# Designing a minibinder for a Nitratidesulfovibrio response regulator receiver protein

Target sequence: MRALIVEDDALSARVLHLTLNTHFDTVCTDDAERSFSAYMQALDGDAPFDVVLLDLMLPGESGLTVLERIRTVETERGLTRVPVLVTTAVTDINIALRAFEQGHIAAYLVKPLDFDRLLAELRTLGLIQAA

Starting binder: SLERLRRWERELEELERRARAAGAEDVEDVVRALRREVRRVARWVREEGIESLAKYIQIRNIIRVATAALNRAERQ

Structure prediction before any mutation:
Amino acid sequence: MRALIVEDDALSARVLHLTLNTHFDTVCTDDAERSFSAYMQALDGDAPFDVVLLDLMLPGESGLTVLERIRTVETERGLTRVPVLVTTAVTDINIALRAFEQGHIAAYLVKPLDFDRLLAELRTLGLIQAA
Amino acid sequence: SLERLRRWERELEELERRARAAGAEDVEDVVRALRREVRRVARWVREEGIESLAKYIQIRNIIRVATAALNRAERQ
């Protein structure tokens, strides 16, 4: 299984990789443009990601833009939505509601991340085996 | 507090030694990066008097991840 990690903080990205690398082949990207490019490369190479971990706070651009672009591609191509888990310091309820309602995200995980809870969400989604 | 940060610095030094001995590069990278973060937070507390619960929780949670990953690597 493949995971895209969208996170601009190097420590956070390394910890997410360390947490997930026993379950997923991970790709880490640190800005919106690279993140969407990685998503498209995987899709066009017949090796789409099985999950996306997305920080909404990215340099220069909101991670919601990446999410919206991904959802647009899925609609245009008739694809099943990739599970997206948001991992962010943003606590604004209106942003969270928009992510769920417009972005169809699977979870909204507020930083500082609880990595046991992250793994539990992935288990609930059927992306890793129940303990 | 500065005492908790000092304890974490010592714990991270030990984790780094263990990771290096086990050849666990991914763990070693995380631990080195976290040691830099702990030093930065400690400087902040000394110089500004500002403590952040969110930073302390982050540090604790990452130590747990690194420790679990290191235990797995040492078992190989």

All structures and binding outcomes here were computed rather than measured.

## Trial 1: V27T/V31A/A69T/L70V

This variant was predicted to bind far less strongly than the starting design, which was kept. Binder V27 (helix 2) and A69 (helix 3) had both rested against target L18, while V31 and L70 made no lasting contact. Two polar threonines may have suited that leucine poorly, but the variant could not be placed reliably enough to tell.

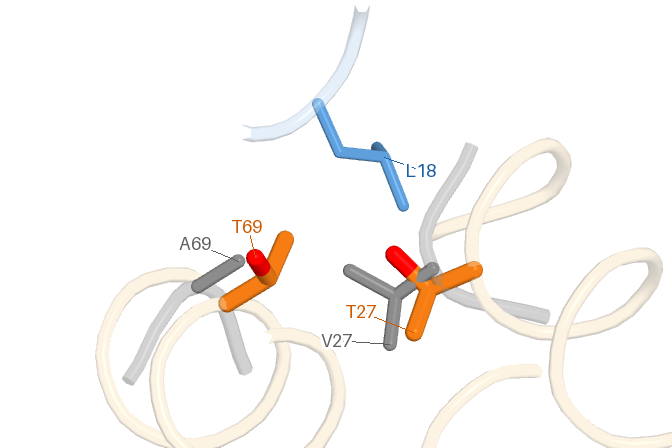
V27T and A69T near target L18, with old side chains gray, new ones orange and target residues blue. Each close-up shows one of several predicted models, with close polar atoms joined by dashes; the description keeps to bonds found in a majority of the models.

## Trial 2: L70V/N71E

Applied to the starting binder, L70V/N71E was predicted to be detrimental and was dropped. Neither helix 3 position engaged the target before or after. Binder D26 lost its hydrogen bond to target H17, suggesting an indirect effect.

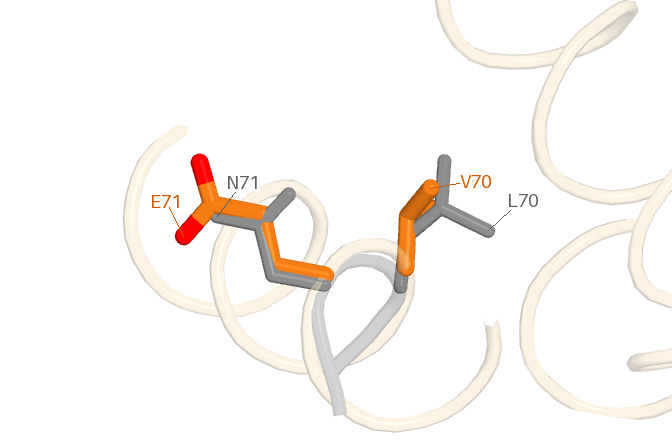
L70V and N71E, with no target residue close enough to draw.

## Trial 3: E11Q/V27T

E11Q/V27T was predicted to enhance affinity and became the best design so far. Binder position 11, in helix 1, stayed off the interface, and T27 only grazed target L18. Binder D26 settled against target H17, while binder R64 lost its salt bridge to target D116. Neither change could be credited alone.

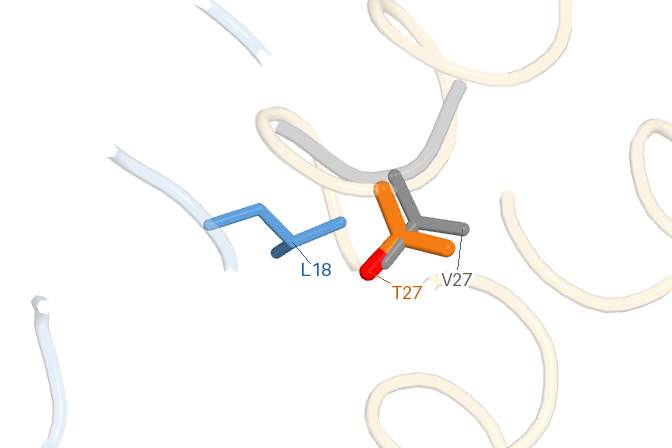
V27T beside target L18.

## Trial 4: T27V/L34I/E37D/A69K

With these changes, the target was expected to find the binder a far looser partner, and no reliable complex emerged. Binder L34 and E37, in helix 2, had leaned on target L11. Reshaping one and shortening the other may have loosened that fit, while K69 brought a charge to where alanine had met hydrophobic target L18.

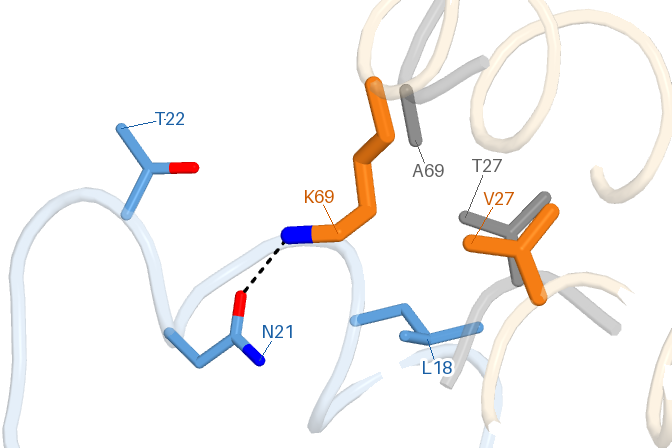
A69K and T27V with target L18, N21 and T22.

## Trial 5: A54I/Q58R/A69K/R72H

This variant's predicted binding fell far below that of the best design so far, and its placement was uncertain. In binder helix 3, A54 had sat against target P112 and A69 against L18. Q58 had brushed target S12 and P112, and R72 had brushed T22. Larger side chains at the two alanine sites may have crowded the target.

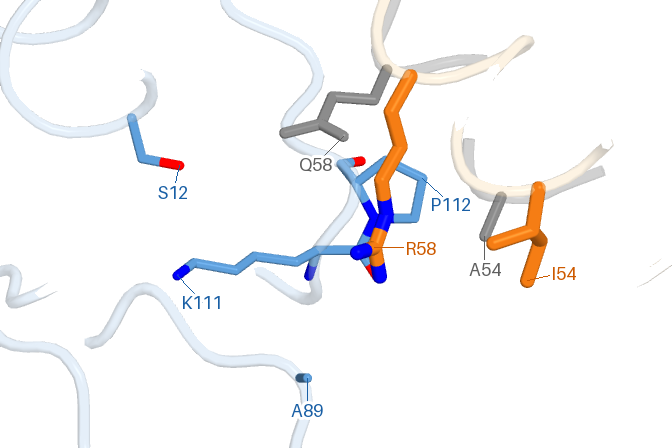
Q58R and A54I, overlaid on the earlier design's pose, with target S12, A89, K111 and P112.

## Trial 6: E37K/A54E

E37K/A54E was predicted to be highly detrimental, leaving no dependable binding arrangement. It reversed the charge beside target L11 and put a carboxylate where a methyl group had met target P112. Burying a charge against proline could be costly, though either change might have been responsible.

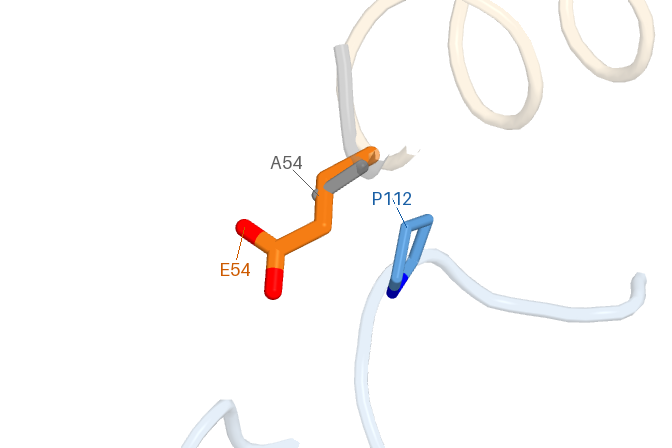
A54E beside target P112.

## Trial 7: W8F/D26E/V31A/A69P

These changes were predicted to reduce affinity sharply, and the complex could not be modelled with confidence. Binder D26 had hydrogen-bonded to target H17 and N21, whereas W8 and V31 had no regular partner. Proline lacks the backbone NH that a helix needs, so P69 may have distorted helix 3 beside target L18.

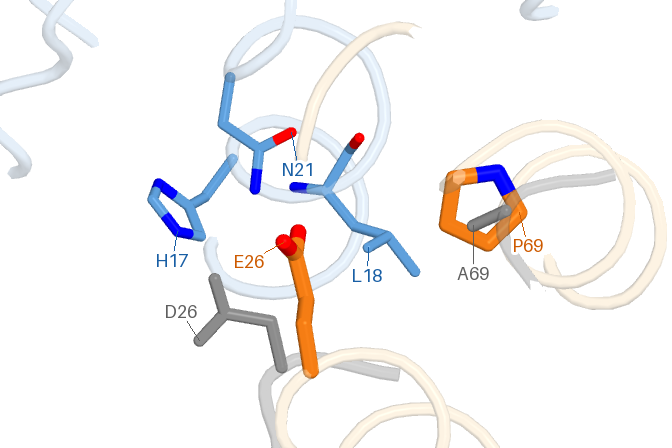
D26E and A69P, overlaid on the earlier design's pose, with target H17, L18 and N21.

## Trial 8: R4Q/E25G/D26E/A66I

The target was expected to find this variant a tighter partner, making it the best design so far. Binder E26 kept the hydrogen bonds to target H17 and N21 with a longer side chain. Positions 4 and 25 stayed off the interface, and I66 gave up alanine's faint contact with target L18.

Elsewhere, binder R64 regained its salt bridge to target D116, R72 settled against target T22, and V30 lost touch with target V15. The gain belonged to the set as a whole.

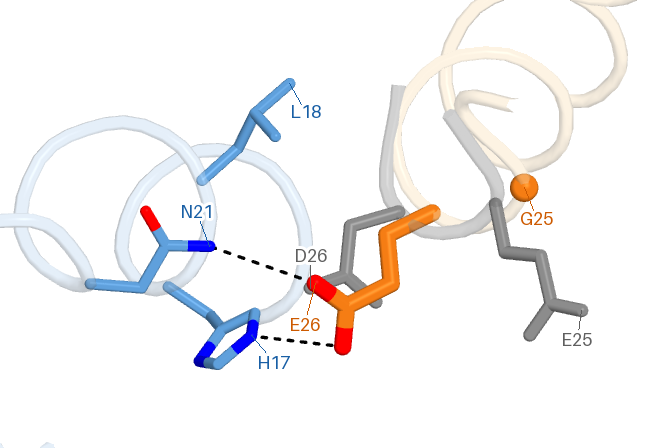
D26E and E25G with target H17, L18 and N21.

## Trial 9: A54M/R64P

The A54M/R64P variant was predicted to bind far less strongly than the best design so far, with no trustworthy placement. Methionine added bulk where alanine had met target P112. Proline removed the side chain that paired with target D116 and probably disrupted binder helix 3.

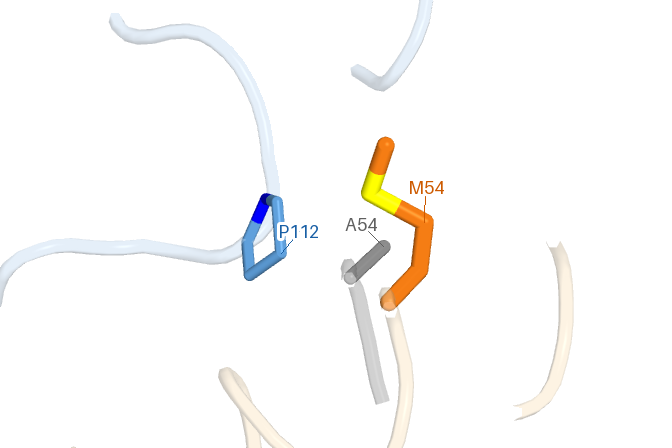
A54M beside target P112.

## Trial 10: T27K

On its own, T27K was predicted to be very harmful to binding. Threonine had by then nestled against target L18, and lysine still reached it. However, binder E26 lost its hydrogen bond to target N21, E37 left target L11, and V65 left target L18. A long, charged side chain seemed to unsettle a site that had accommodated compact valine and threonine.

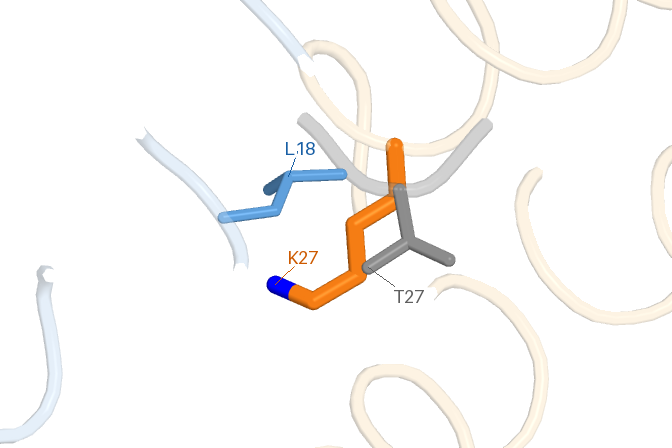
T27K beside target L18.

## Trial 11: V30M/N61I/V65Y/A69V

This set was predicted to cut affinity steeply and gave no convincing complex. Binder V30 had touched target R14 and L18, V65 had covered V15, L18 and F115, and A69 had met L18. Enlarging all three may have overfilled the interface. Isoleucine also could not reproduce binder N61's side-chain hydrogen bond to the backbone of target L113.

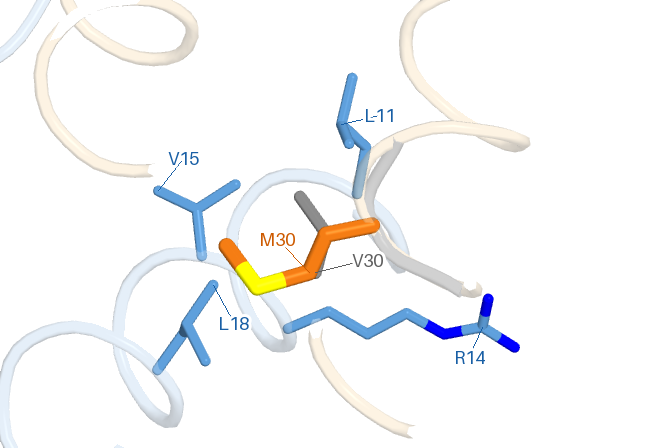
V30M, overlaid on the earlier design's pose, with target L11, R14, V15 and L18.

## Trial 12: E26H/E37P

With E26H/E37P, the binder was expected to be a far looser partner, and its position was unresolved. Histidine replaced the carboxylate that had hydrogen-bonded to target H17 and N21. Proline, meanwhile, risked kinking binder helix 2 where it met target L11.

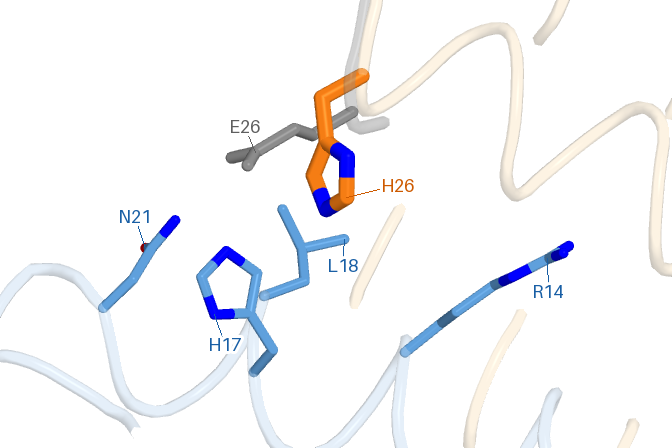
E26H with target R14, H17, L18 and N21.

## Trial 13: E26N/Q58A/I62N/A69L

Predicted binding was again far weaker than for the best design so far, without a reliable pose. Binder I62 had lain against target L11 and V15, a greasy patch likely to suit asparagine poorly. The other changes removed the charge facing target H17, trimmed a marginal contact at binder position 58 and added bulk near target L18.

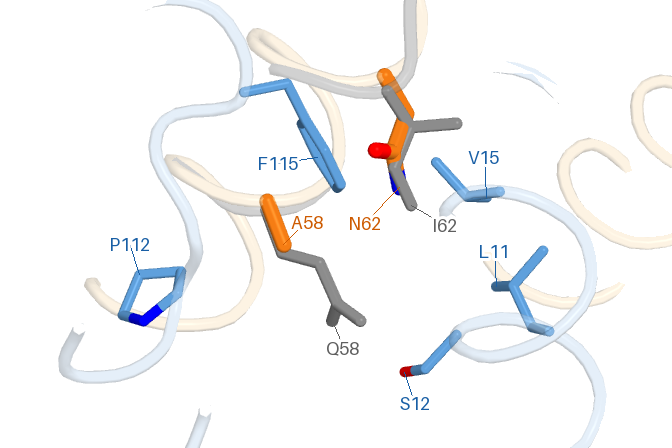
I62N and Q58A, overlaid on the earlier design's pose, with target L11, S12, V15, P112 and F115.

## Trial 14: E16A

E16A was predicted to be beneficial and became the best design so far. This helix 1 position engaged the target in neither form, and binder R64 lost its salt bridge to target D116, so the contacts did not explain the gain. Alanine may have helped by stabilizing the helix.

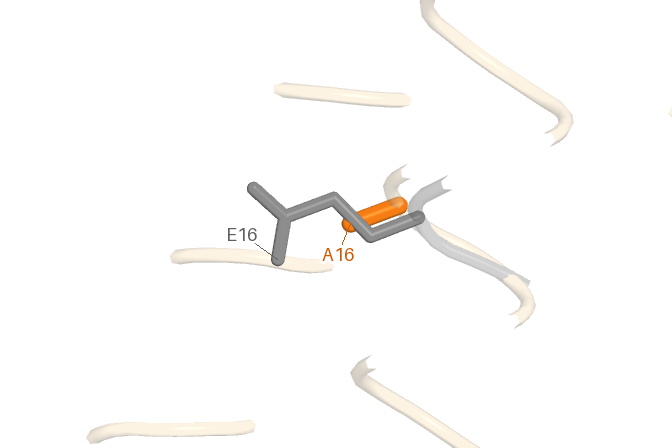
E16A, with no target residue close enough to draw.

## Trial 15: E14R/Q58E

E14R/Q58E was predicted to leave affinity about the same and was not kept. The charge reversal at binder position 14 lay away from the interface. Binder E58 skimmed target S12 and P112, just as the similarly shaped glutamine had.

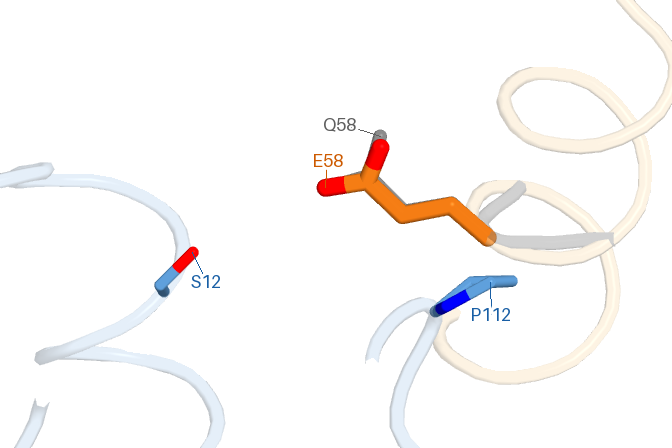
Q58E with target S12 and P112.

## Trial 16: A42Q/Q58E

The target was expected to find this variant an essentially unchanged partner, so it too was set aside. Binder position 42, in helix 2, made no lasting contact either way. E58 again only brushed target S12 and P112, suggesting that this spot tolerated a negative charge.

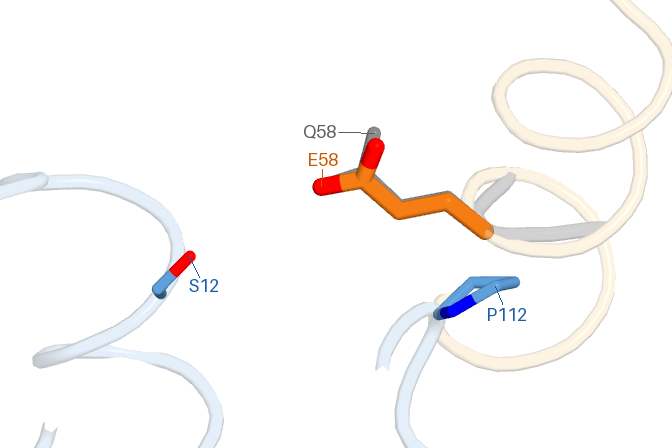
Q58E near target S12 and P112.

## Trial 17: E37Y/A69I

This variant was predicted to bind less strongly than the best design so far. Binder Y37 still met target L11, I69 still met L18, and I62 gained contact with F115. But binder E26 lost its close fit against target H17, T27 left target L18, and V65 left target V15. The added bulk may have nudged the helices out of position.

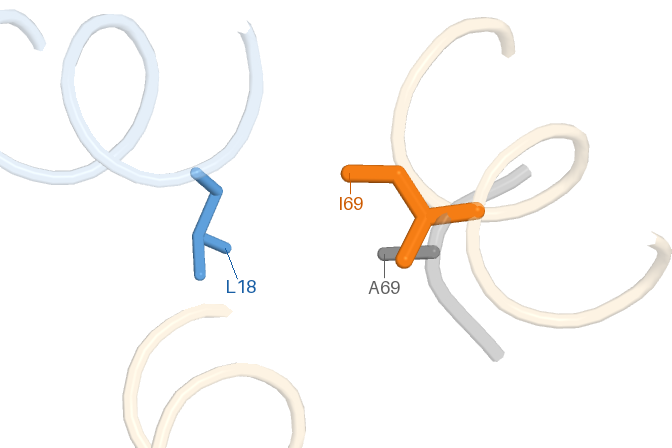
A69I beside target L18.

## Trial 18: T27N/R72S

T27N/R72S was predicted to be strongly detrimental, and the binder found no credible placement. Asparagine lacked the methyl group that threonine could offer target L18, and serine was probably too short to reach target T22 as arginine had.

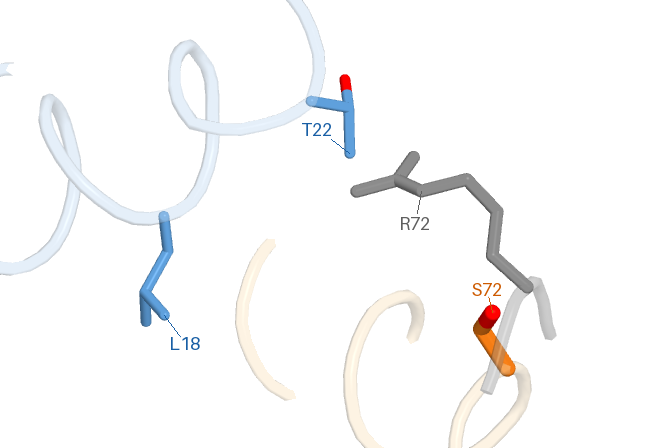
R72S with target L18 and T22.

## Trial 19: L34E

L34E alone was predicted to reduce affinity greatly. Binder L34 by then only grazed target L11, as did the glutamate. Yet binder I62 lost contact with L11, and E26 no longer lay snugly against target H17. A charge here may have disturbed the hydrophobic packing that positioned the binder's helices.

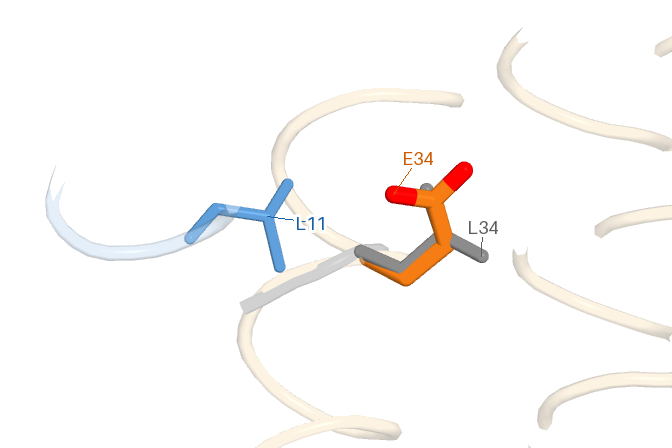
L34E beside target L11.

## The final design

The best design overall came from trial 14 and carried R4Q/E11Q/E16A/E25G/D26E/V27T/A66I. It was predicted to bind far better than the start, with a confidently modelled interface.

Final sequence: SLEQLRRWERQLEELARRARAAGAGETEDVVRALRREVRRVARWVREEGIESLAKYIQIRNIIRVITAALNRAERQ

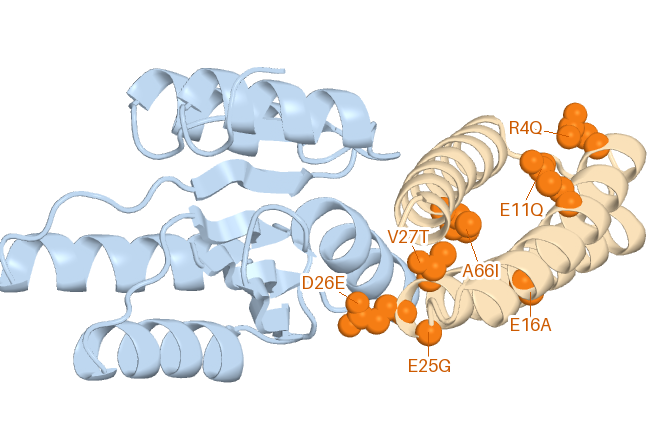
The final complex, with the target pale blue, the binder pale orange and side chains that differ from the start as orange spheres.

## What this target wants

The predictions favor compact, largely nonpolar side chains on binder helices 2 and 3, covering target L11, V15, L18 and F115. Binder T27, V30, V65 and A69 surround target L18, while I62 spans L11 and V15. Binder E37 also rests on L11, with hydrophobic L34 nearby, and A54 and I57 meet target P112.

Polar residues complete the modelled interface: an acidic side chain at binder position 26 for target H17 and N21, N61 for the L113 backbone, and a long R72 against T22. The salt bridge from binder R64 appeared dispensable. Binder R36 lies near the like-charged target R14, a possible repulsion that went untested.

The clearest changes to avoid, by these predictions, are lysine at binder position 27 and glutamate at 34. Prolines in the interface helices and replacements for A54 or A69 also fared poorly, though always alongside other changes.